Nanobody edits at a helix and strand site on holo-[acyl-carrier-protein] synthase

The site posed a problem of mixed chemistry: hydrophobic helix surfaces lay among arginines and acidic residues, beside a short strand. A binder had to cover the nonpolar patches without leaving buried charges or backbone groups unpaired. The target was holo-[acyl-carrier-protein] synthase, possibly one domain of it, from an unclassified Candidatus Omnitrophota organism. All structures were modelled, and the effects on binding are computed estimates that no experiment has tested.

Target sequence: MSTPFQLGIDICNVRRMAQAIERGGARFLDRVFTKAEQTYCSGKRNQYEHYAARFAAKEALIKAKKGGRGRYTLRDIEIVRNSKGAPSLHIDHSARNKLGISATAIFELTMTHEREFAVAAVAMIP

Starting nanobody: QVQLVESGGSLVQPGGSLRLSCAASGRTSSTYDIGWFRQAPGKEREFVAAIAWIADLTNYADSAKGRFTLSRDNTKNTVYLQMNSLKPDDTAVYYCAAMSFASDPSSPGNADYWGQGTQVTVSS

The predicted pose of the binder on its target:
């Protein structure tokens, strides 16, 4: 049976995310996160956990696609909340082209965070 | 899908200097830390230094602080390790490694990719 989907997982150290944000400020944030992501995360008491989770999700997506060449940025992979309040991936047509991902690919995202670490897993159905 | 090629290892006398290079190819280097590890005969591979490309964060092992300096050339996707004041204890095979920014760069178990290594020998 052929594999029906591709998997990626990543873990992000919350302290390292905090250091990157504190040292880099808006320059770092704007390179990695969309404004919507920044608005959501910066409104949280535990903001660095939420940033770390989104970083892990972006990296998990990159691992799940398992190759291909493209000129993308981490902003091209956006974590949003769906109508039920659950996190999900938003990757528009332009970003899919940059990432080498088909227009019909479907994603499932789960993520969790604790004080020290955030973890995300992504399944991609091509 | 990331390939790492080390170069610059050589025989030098104590007190000498070397510059090691780690050229990365494949996926964008903006999402990886690039680190240097070393392994002397009969010893475990140990952390030397790493740079978190996306955040401009550098970390050095205590044995490297003050003597070794990381630098990078974004146009060549290359990280350099300038090693000064070399001592016989610095003799080892030096490995370049790539790992997710999210991971502790000082742990070799977090490396996703390794180079083949370059030999540094410091002897009189």
């Amino acid at each position: 049976m052929s594999t029906p989907f591709q998997l990626g997982i990543d873990i992000c150290n919350v302290r390292r995310m905090a250091q990157a944000i504190e040292r880099g400020g808006a320059r770092f944030l704007d390179r990695v996160f969309t404004k919507a992501e920044q608005t959501y995360c910066s409104g949280k008491r535990n903001q660095y956990e939420h940033y770390a989770a989104r970083f892990a999700a972006k990296e998990a997506l990159i691992k799940a696609k398992k190759g291909g060449r493209g000129r993308y940025t981490l902003r091209d992979i956006e974590i949003v909340r769906n109508s039920k309040g659950a996190p999900s991936l938003h990757i528009d047509h332009s970003a899919r082209n940059k990432l080498g991902i088909s227009a019909t690919a479907i994603f499932e995202l789960t993520m969790t965070h604790e004080r020290e670490f955030a973890v995300a897993a992504v399944a991609m159905i091509p | 899908q990331v390939q790492l090629v080390e170069s610059g290892g050589s025989l030098v006398q104590p007190g000498g200097s070397l510059r090691l290079s780690c050229a990365a190819s494949g996926r964008t280097s903006s999402t990886y830390d690039i680190g240097w590890f070393r392994q002397a005969p009969g010893k475990e591979r140990e952390f030397v230094a790493a740079i978190a490309w996306i955040a401009d964060l550098t970390n050095y092992a205590d044995s490297a602080k003050g003597r070794f300096t990381l630098s990078r050339d974004n146009t060549k996707n290359t990280v350099y390790l300038q090693m000064n004041s070399l001592k016989p204890d610095d003799t080892a095979v030096y490995y370049c490694a790539a790992m997710s920014f999210a991971s502790d760069p000082s742990s070799p178990g977090n490396a996703d990719y390794w180079g083949q290594g370059t030999q540094v020998t410091v002897s009189s």

Residues are numbered sequentially along each chain, without an antibody numbering scheme. Every edit was in the nanobody and was compared with the current lead, initially the starting design.

Trial 1. D112S left predicted binding essentially unchanged. Neither aspartate nor serine at this CDR3 position kept steady contact with the target, so removing the charge apparently mattered little. The edit was not retained.

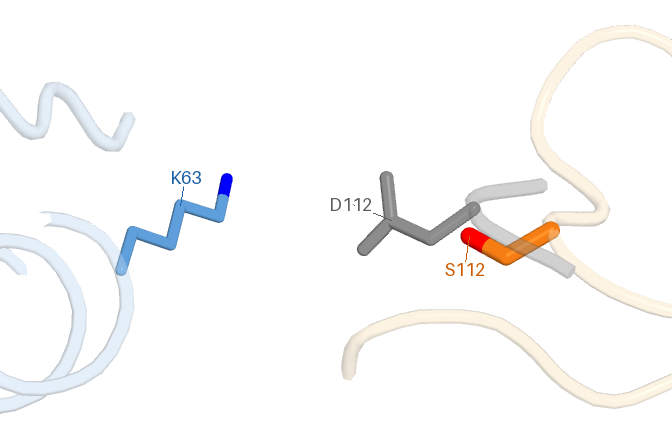
D112S with target K63, showing, as in all close-ups, the old side chain in gray, the new in orange and target residues in blue. These views use one predicted model apiece and draw its polar contacts as dashes; the text follows the consensus of the predictions, so the two can differ.

Trial 2. P105Q in CDR3 made no appreciable difference to the modelled interface. Proline had packed against target R16, which glutamine only grazed, while binder I54 gained packing on target R31. These changes may have offset each other, and the current lead stayed.

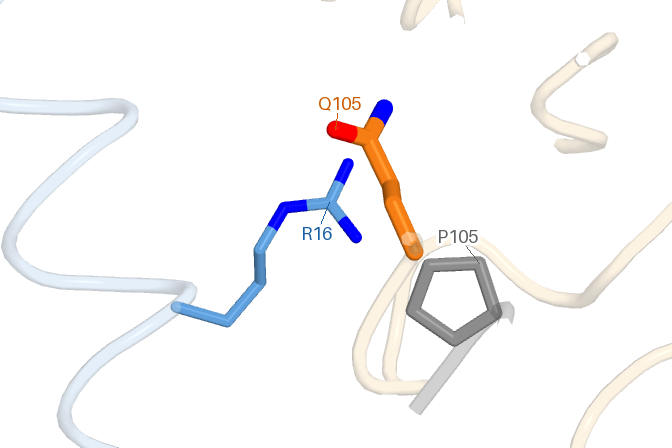
P105Q beside target R16.

Trial 3. R27I with P105L gave a predicted loss. In CDR1, R27 had only brushed target R69, whereas P105 had rested on target R16. The variant could not be placed reliably, leaving the effect of either new hydrophobic side chain unclear. Both were dropped.

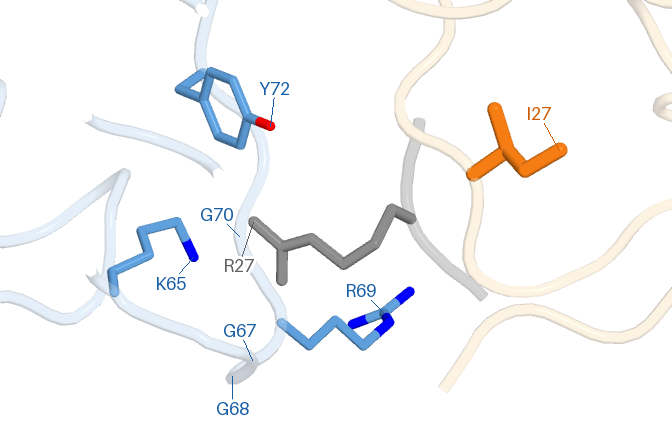
R27I, overlaid on the current lead's pose, with target K65, R69 and Y72.

Trial 4. With T28V and I54D, the modelled interface deteriorated, and the pair was discarded. T28 in CDR1 had scarcely reached target Y72, but I54 in CDR2 had packed on target F28 and V32 and made a backbone hydrogen bond to target R31. No dependable pose emerged. Putting a carboxylate against that hydrophobic patch was the likelier cause, although it was not tested alone.

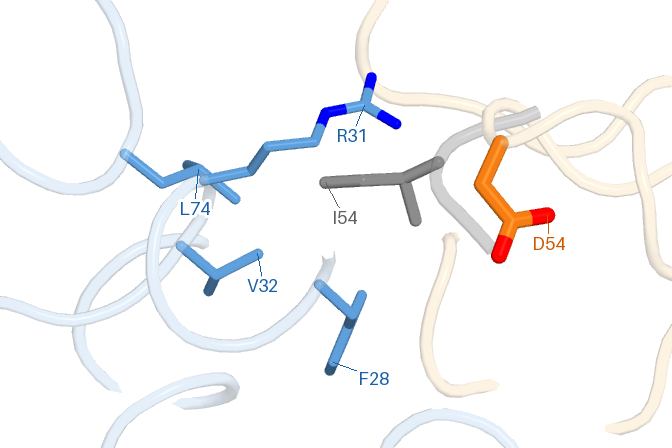
I54D, overlaid on the current lead's pose, with target F28, R31, V32 and L74.

Trial 5. L57V and S103N were together predicted to be neutral. The shorter valine in CDR2 kept packing on target R23 but lost target Q19, which gained a hydrogen bond from binder N59. In CDR3, N103 made a backbone hydrogen bond to target R16, which serine had only skimmed. Polar contacts perhaps compensated for lost packing, and neither edit was kept.

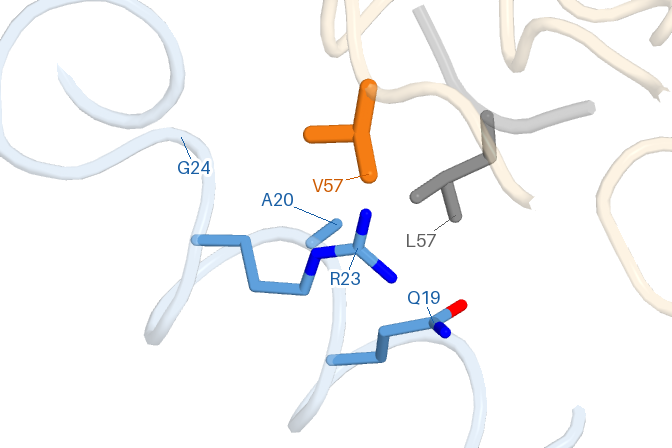
L57V with target Q19, A20 and R23.

Trial 6. T31R plus A102I was predicted to diminish binding. T31 in CDR1 had packed on target E59 and L74, and A102 in CDR3 on target C12. Arginine might in principle have paired with the glutamate, but the variant's placement was uncertain. Either larger side chain could have crowded its position, and both were rejected.

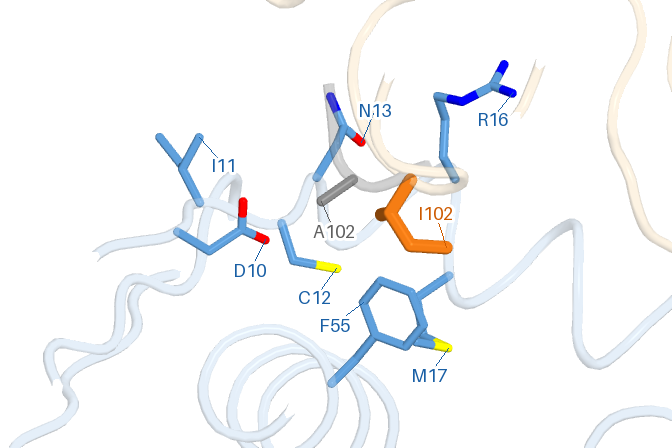
A102I with target C12, N13 and F55.

Trial 7. A predicted loss followed R27H with P105M, and neither was adopted. The light touch of R27 on target R69 and the packing of P105 on target R16 gave way to an ill-defined pose. Because glutamine had been tolerated at 105, loss of the proline ring alone seemed an insufficient explanation.

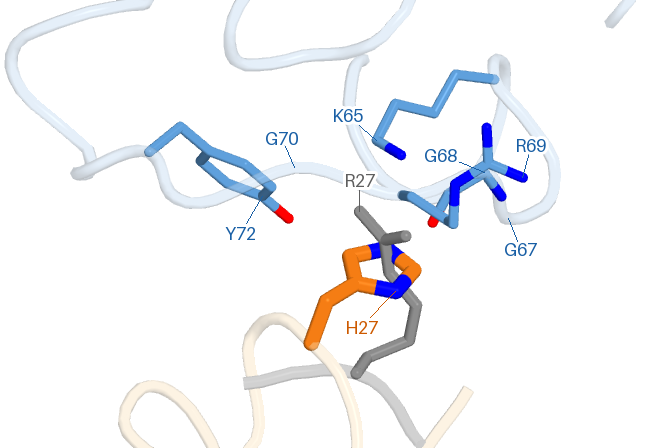
R27H near target K65, R69 and Y72.

Trial 8. The modelled interface deteriorated with S100Y and A102H, both in CDR3. Serine had lain at the edge of contact with target D10, and alanine against target C12. The variant found no convincing orientation, possibly because the rings needed more room than the loop had there. The current lead stood.

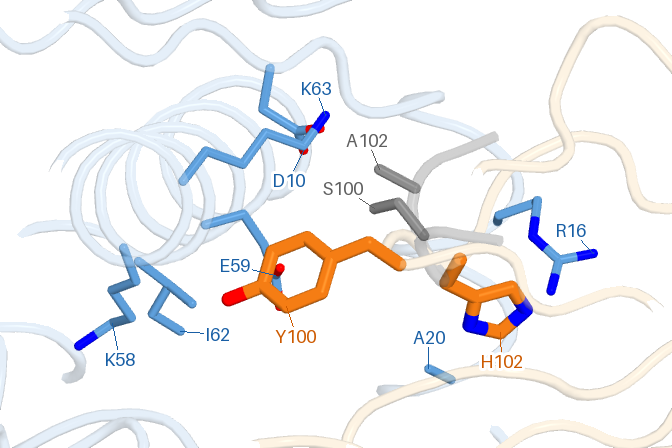
S100Y and A102H, overlaid on the current lead's pose, with target D10, R16, E59 and K63.

Trial 9. F101Y with S103T brought a predicted loss and was set aside. F101 in CDR3 had packed on target R16, A20 and F55, with a backbone hydrogen bond to R16, while S103 had only grazed that arginine. The new contacts could not be assigned. Tyrosine's hydroxyl may have suited the largely nonpolar pocket poorly, though threonine could also have contributed.

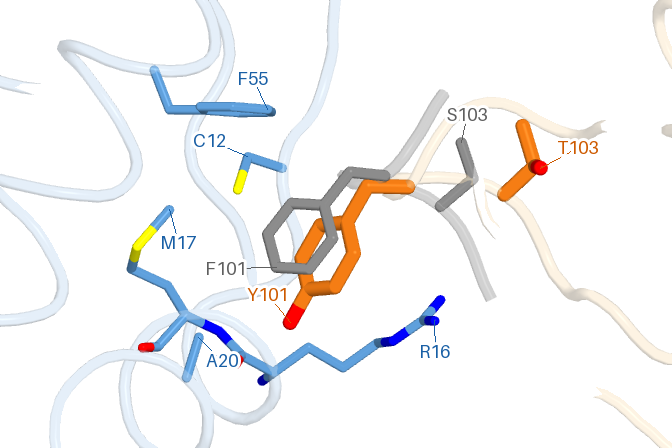
F101Y and S103T with target R16, A20 and F55.

Trial 10. S30N and A102G produced a predicted gain, and the variant became the current lead. Position 30 in CDR1 had no lasting target contact before or after. Position 102 exchanged packing on target C12 for a backbone-to-backbone hydrogen bond with target N13. Glycine, flexible and lacking a side chain, plausibly let the loop approach the strand, but its effect was not separated from that of N30.

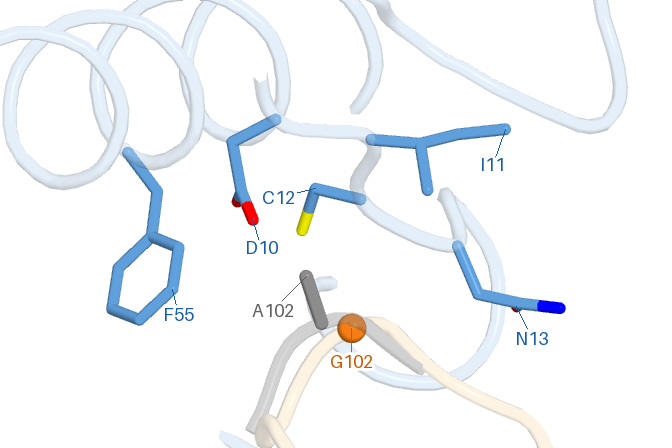
A102G with target I11, C12 and N13.

Trial 11. G102T alone was predicted to diminish binding. Glycine had been hydrogen-bonded to the backbone of target N13, whereas the threonine variant had no trustworthy pose. A branched side chain probably obstructed the approach or disfavored the required loop shape, consistent with the earlier isoleucine and histidine variants. G102 was kept.

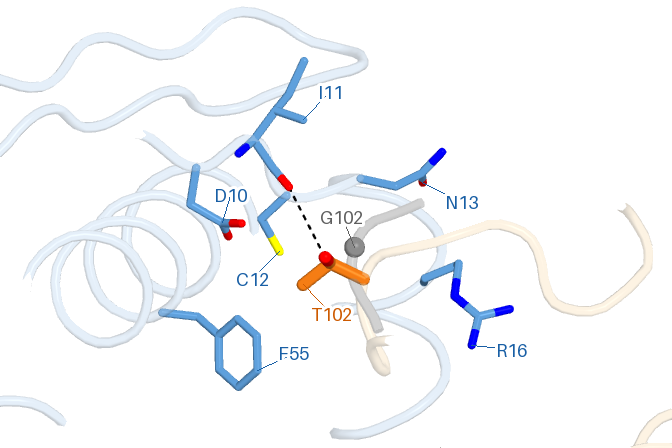
G102T with target C12, N13 and F55.

Trial 12. With D33T and S103L, the modelled interface improved, and both entered the current lead. T33 in CDR1 only brushed target R16, giving up the aspartate's salt bridge. L103 lightly touched target I11 as well as R16, which serine had also grazed. Binder F101 regained packing on target A20, while binder L57 lost target A20 and R23. These contacts did not readily explain the gain, but the salt bridge appeared dispensable.

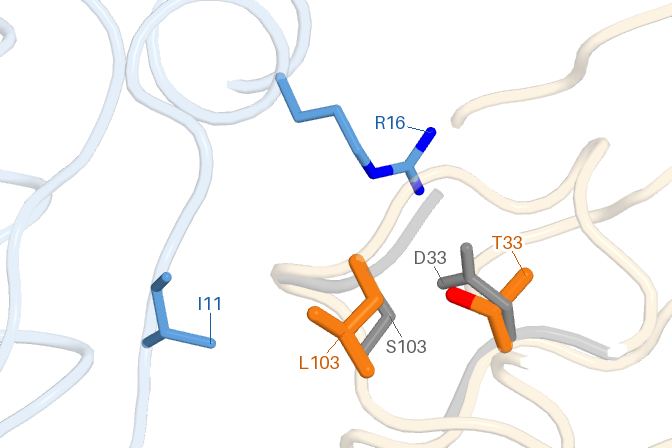
D33T and S103L with target I11 and R16.

Trial 13. W53L in CDR2 was predicted to boost binding and was carried forward. Tryptophan had made no stable target contact, and leucine only just reached target R31. Nearby, however, binder L57 recovered its packing on target R23, and binder T58 gained a backbone hydrogen bond to it. The benefit was probably indirect, with the smaller side chain letting CDR2 settle against the helix.

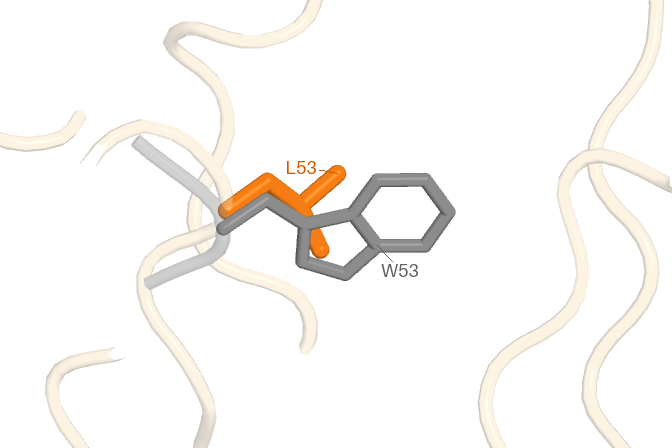
W53L, with no target residue close enough to be drawn.

Trial 14. F101L with G102W caused a large predicted loss. In the current lead, F101 packed on target C12, R16, M17, A20 and F55, next to the backbone bond between G102 and target N13. The variant's position was unresolved. Leucine may have underfilled the pocket, and tryptophan probably crowded the strand. Neither was retained.

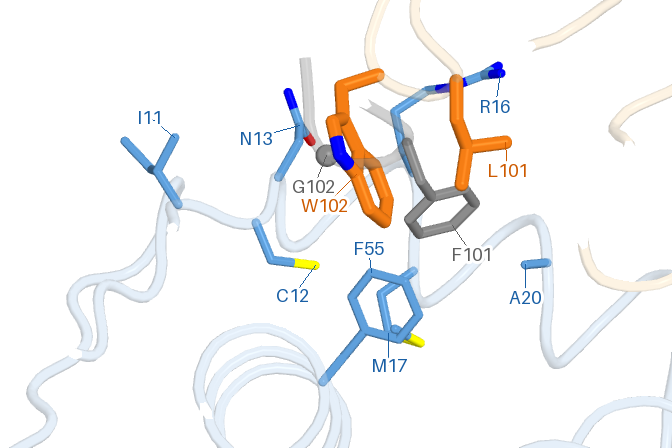
F101L and G102W with target C12, N13, M17 and F55.

Trial 15. F101Y and L103N were predicted to diminish binding sharply and were discarded. Both original residues had made backbone hydrogen bonds to target R16 in the current lead, but the variant could not be docked with confidence. N103 had been tolerated in an earlier background, so suspicion fell again on the tyrosine hydroxyl, without proof.

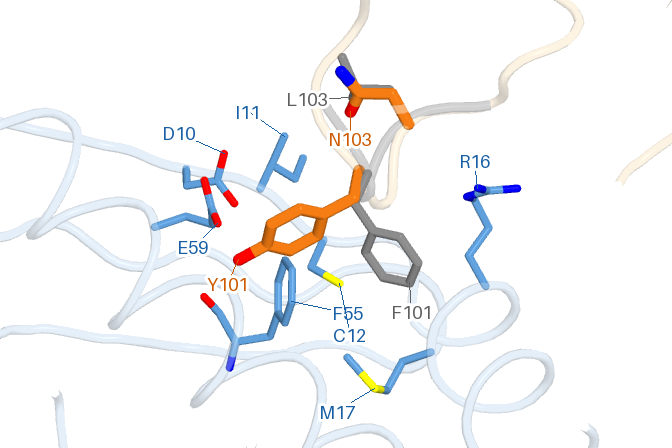
F101Y and L103N, overlaid on the current lead's pose, with target C12, R16, M17 and F55.

Trial 16. With T31L and F101G, the modelled interface deteriorated greatly. T31 had packed on target F55, E59 and L74 and hydrogen-bonded to E59. Leucine lacked its hydroxyl, and glycine removed the ring that had filled the pocket around target M17 and F55. Either change could explain the absence of a credible pose, and both were dropped.

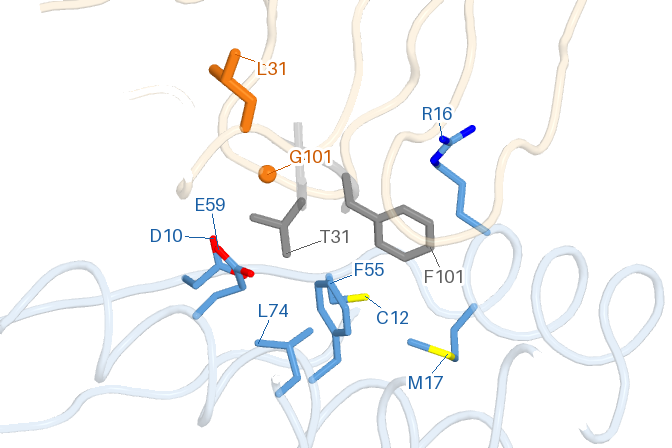
T31L and F101G, overlaid on the current lead's pose, with target M17, F55, E59 and L74.

Trial 17. A large predicted loss came with S100Q and G102T, and the current lead was kept. S100 had only skirted target D10 and K63, while G102 had paired with target N13. No reliable arrangement replaced these contacts. Threonine had already been unfavorable alone, so the result said little about glutamine.

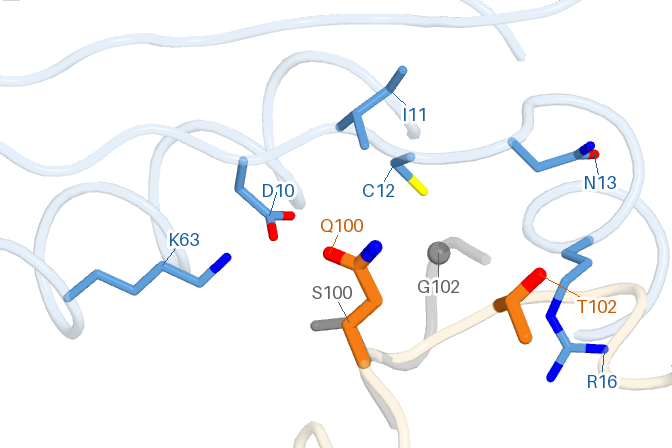
S100Q and G102T, overlaid on the current lead's pose, with target D10, N13 and K63.

The best design was that of trial 13, carrying S30N, D33T, W53L, A102G and S103L. Its predicted binding was far better than that of the start, although confidence in the modelled interface was only moderate.

Final nanobody: QVQLVESGGSLVQPGGSLRLSCAASGRTSNTYTIGWFRQAPGKEREFVAAIALIADLTNYADSAKGRFTLSRDNTKNTVYLQMNSLKPDDTAVYYCAAMSFGLDPSSPGNADYWGQGTQVTVSS

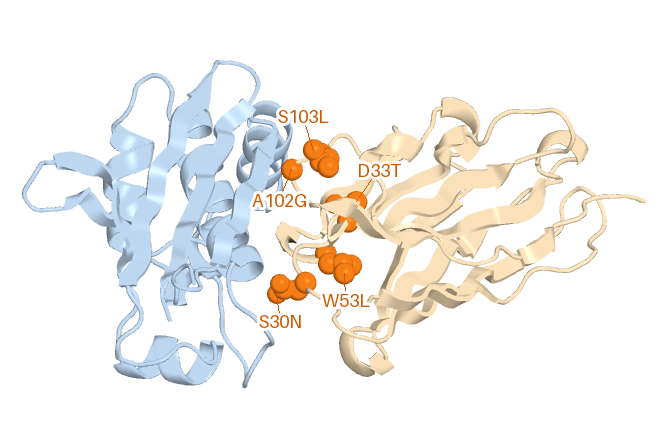
The final complex, with the target in pale blue, the binder in pale orange and side chains differing from the start as orange spheres.

The predictions favored a CDR3 with phenylalanine at 101, in the pocket of target C12, R16, M17, A20 and F55, followed by glycine at 102 for backbone pairing with target N13. Target R16 needed no salt bridge from position 33; it took hydrogen bonds from binder N59 and the backbones of F101 and L103, and packing from P105.

In CDR2, the favored design placed hydrophobic I54 and A55 on the patch formed by target A20, F28 and V32. Binder L57 and the T58 backbone engaged target R23, apparently helped by leucine instead of tryptophan at 53. In CDR1, the small, polar T31 both packed on the target and hydrogen-bonded to its E59. Framework R72 remained near target R31, a like-charge approach that no trial addressed.

The clearest change to avoid was threonine at 102, and every variant with a residue larger than alanine there gave a predicted loss. The predictions also disfavored replacing F101, enlarging T31, putting an acid at 54, and changing R27 together with P105, although these cautions rested on paired edits.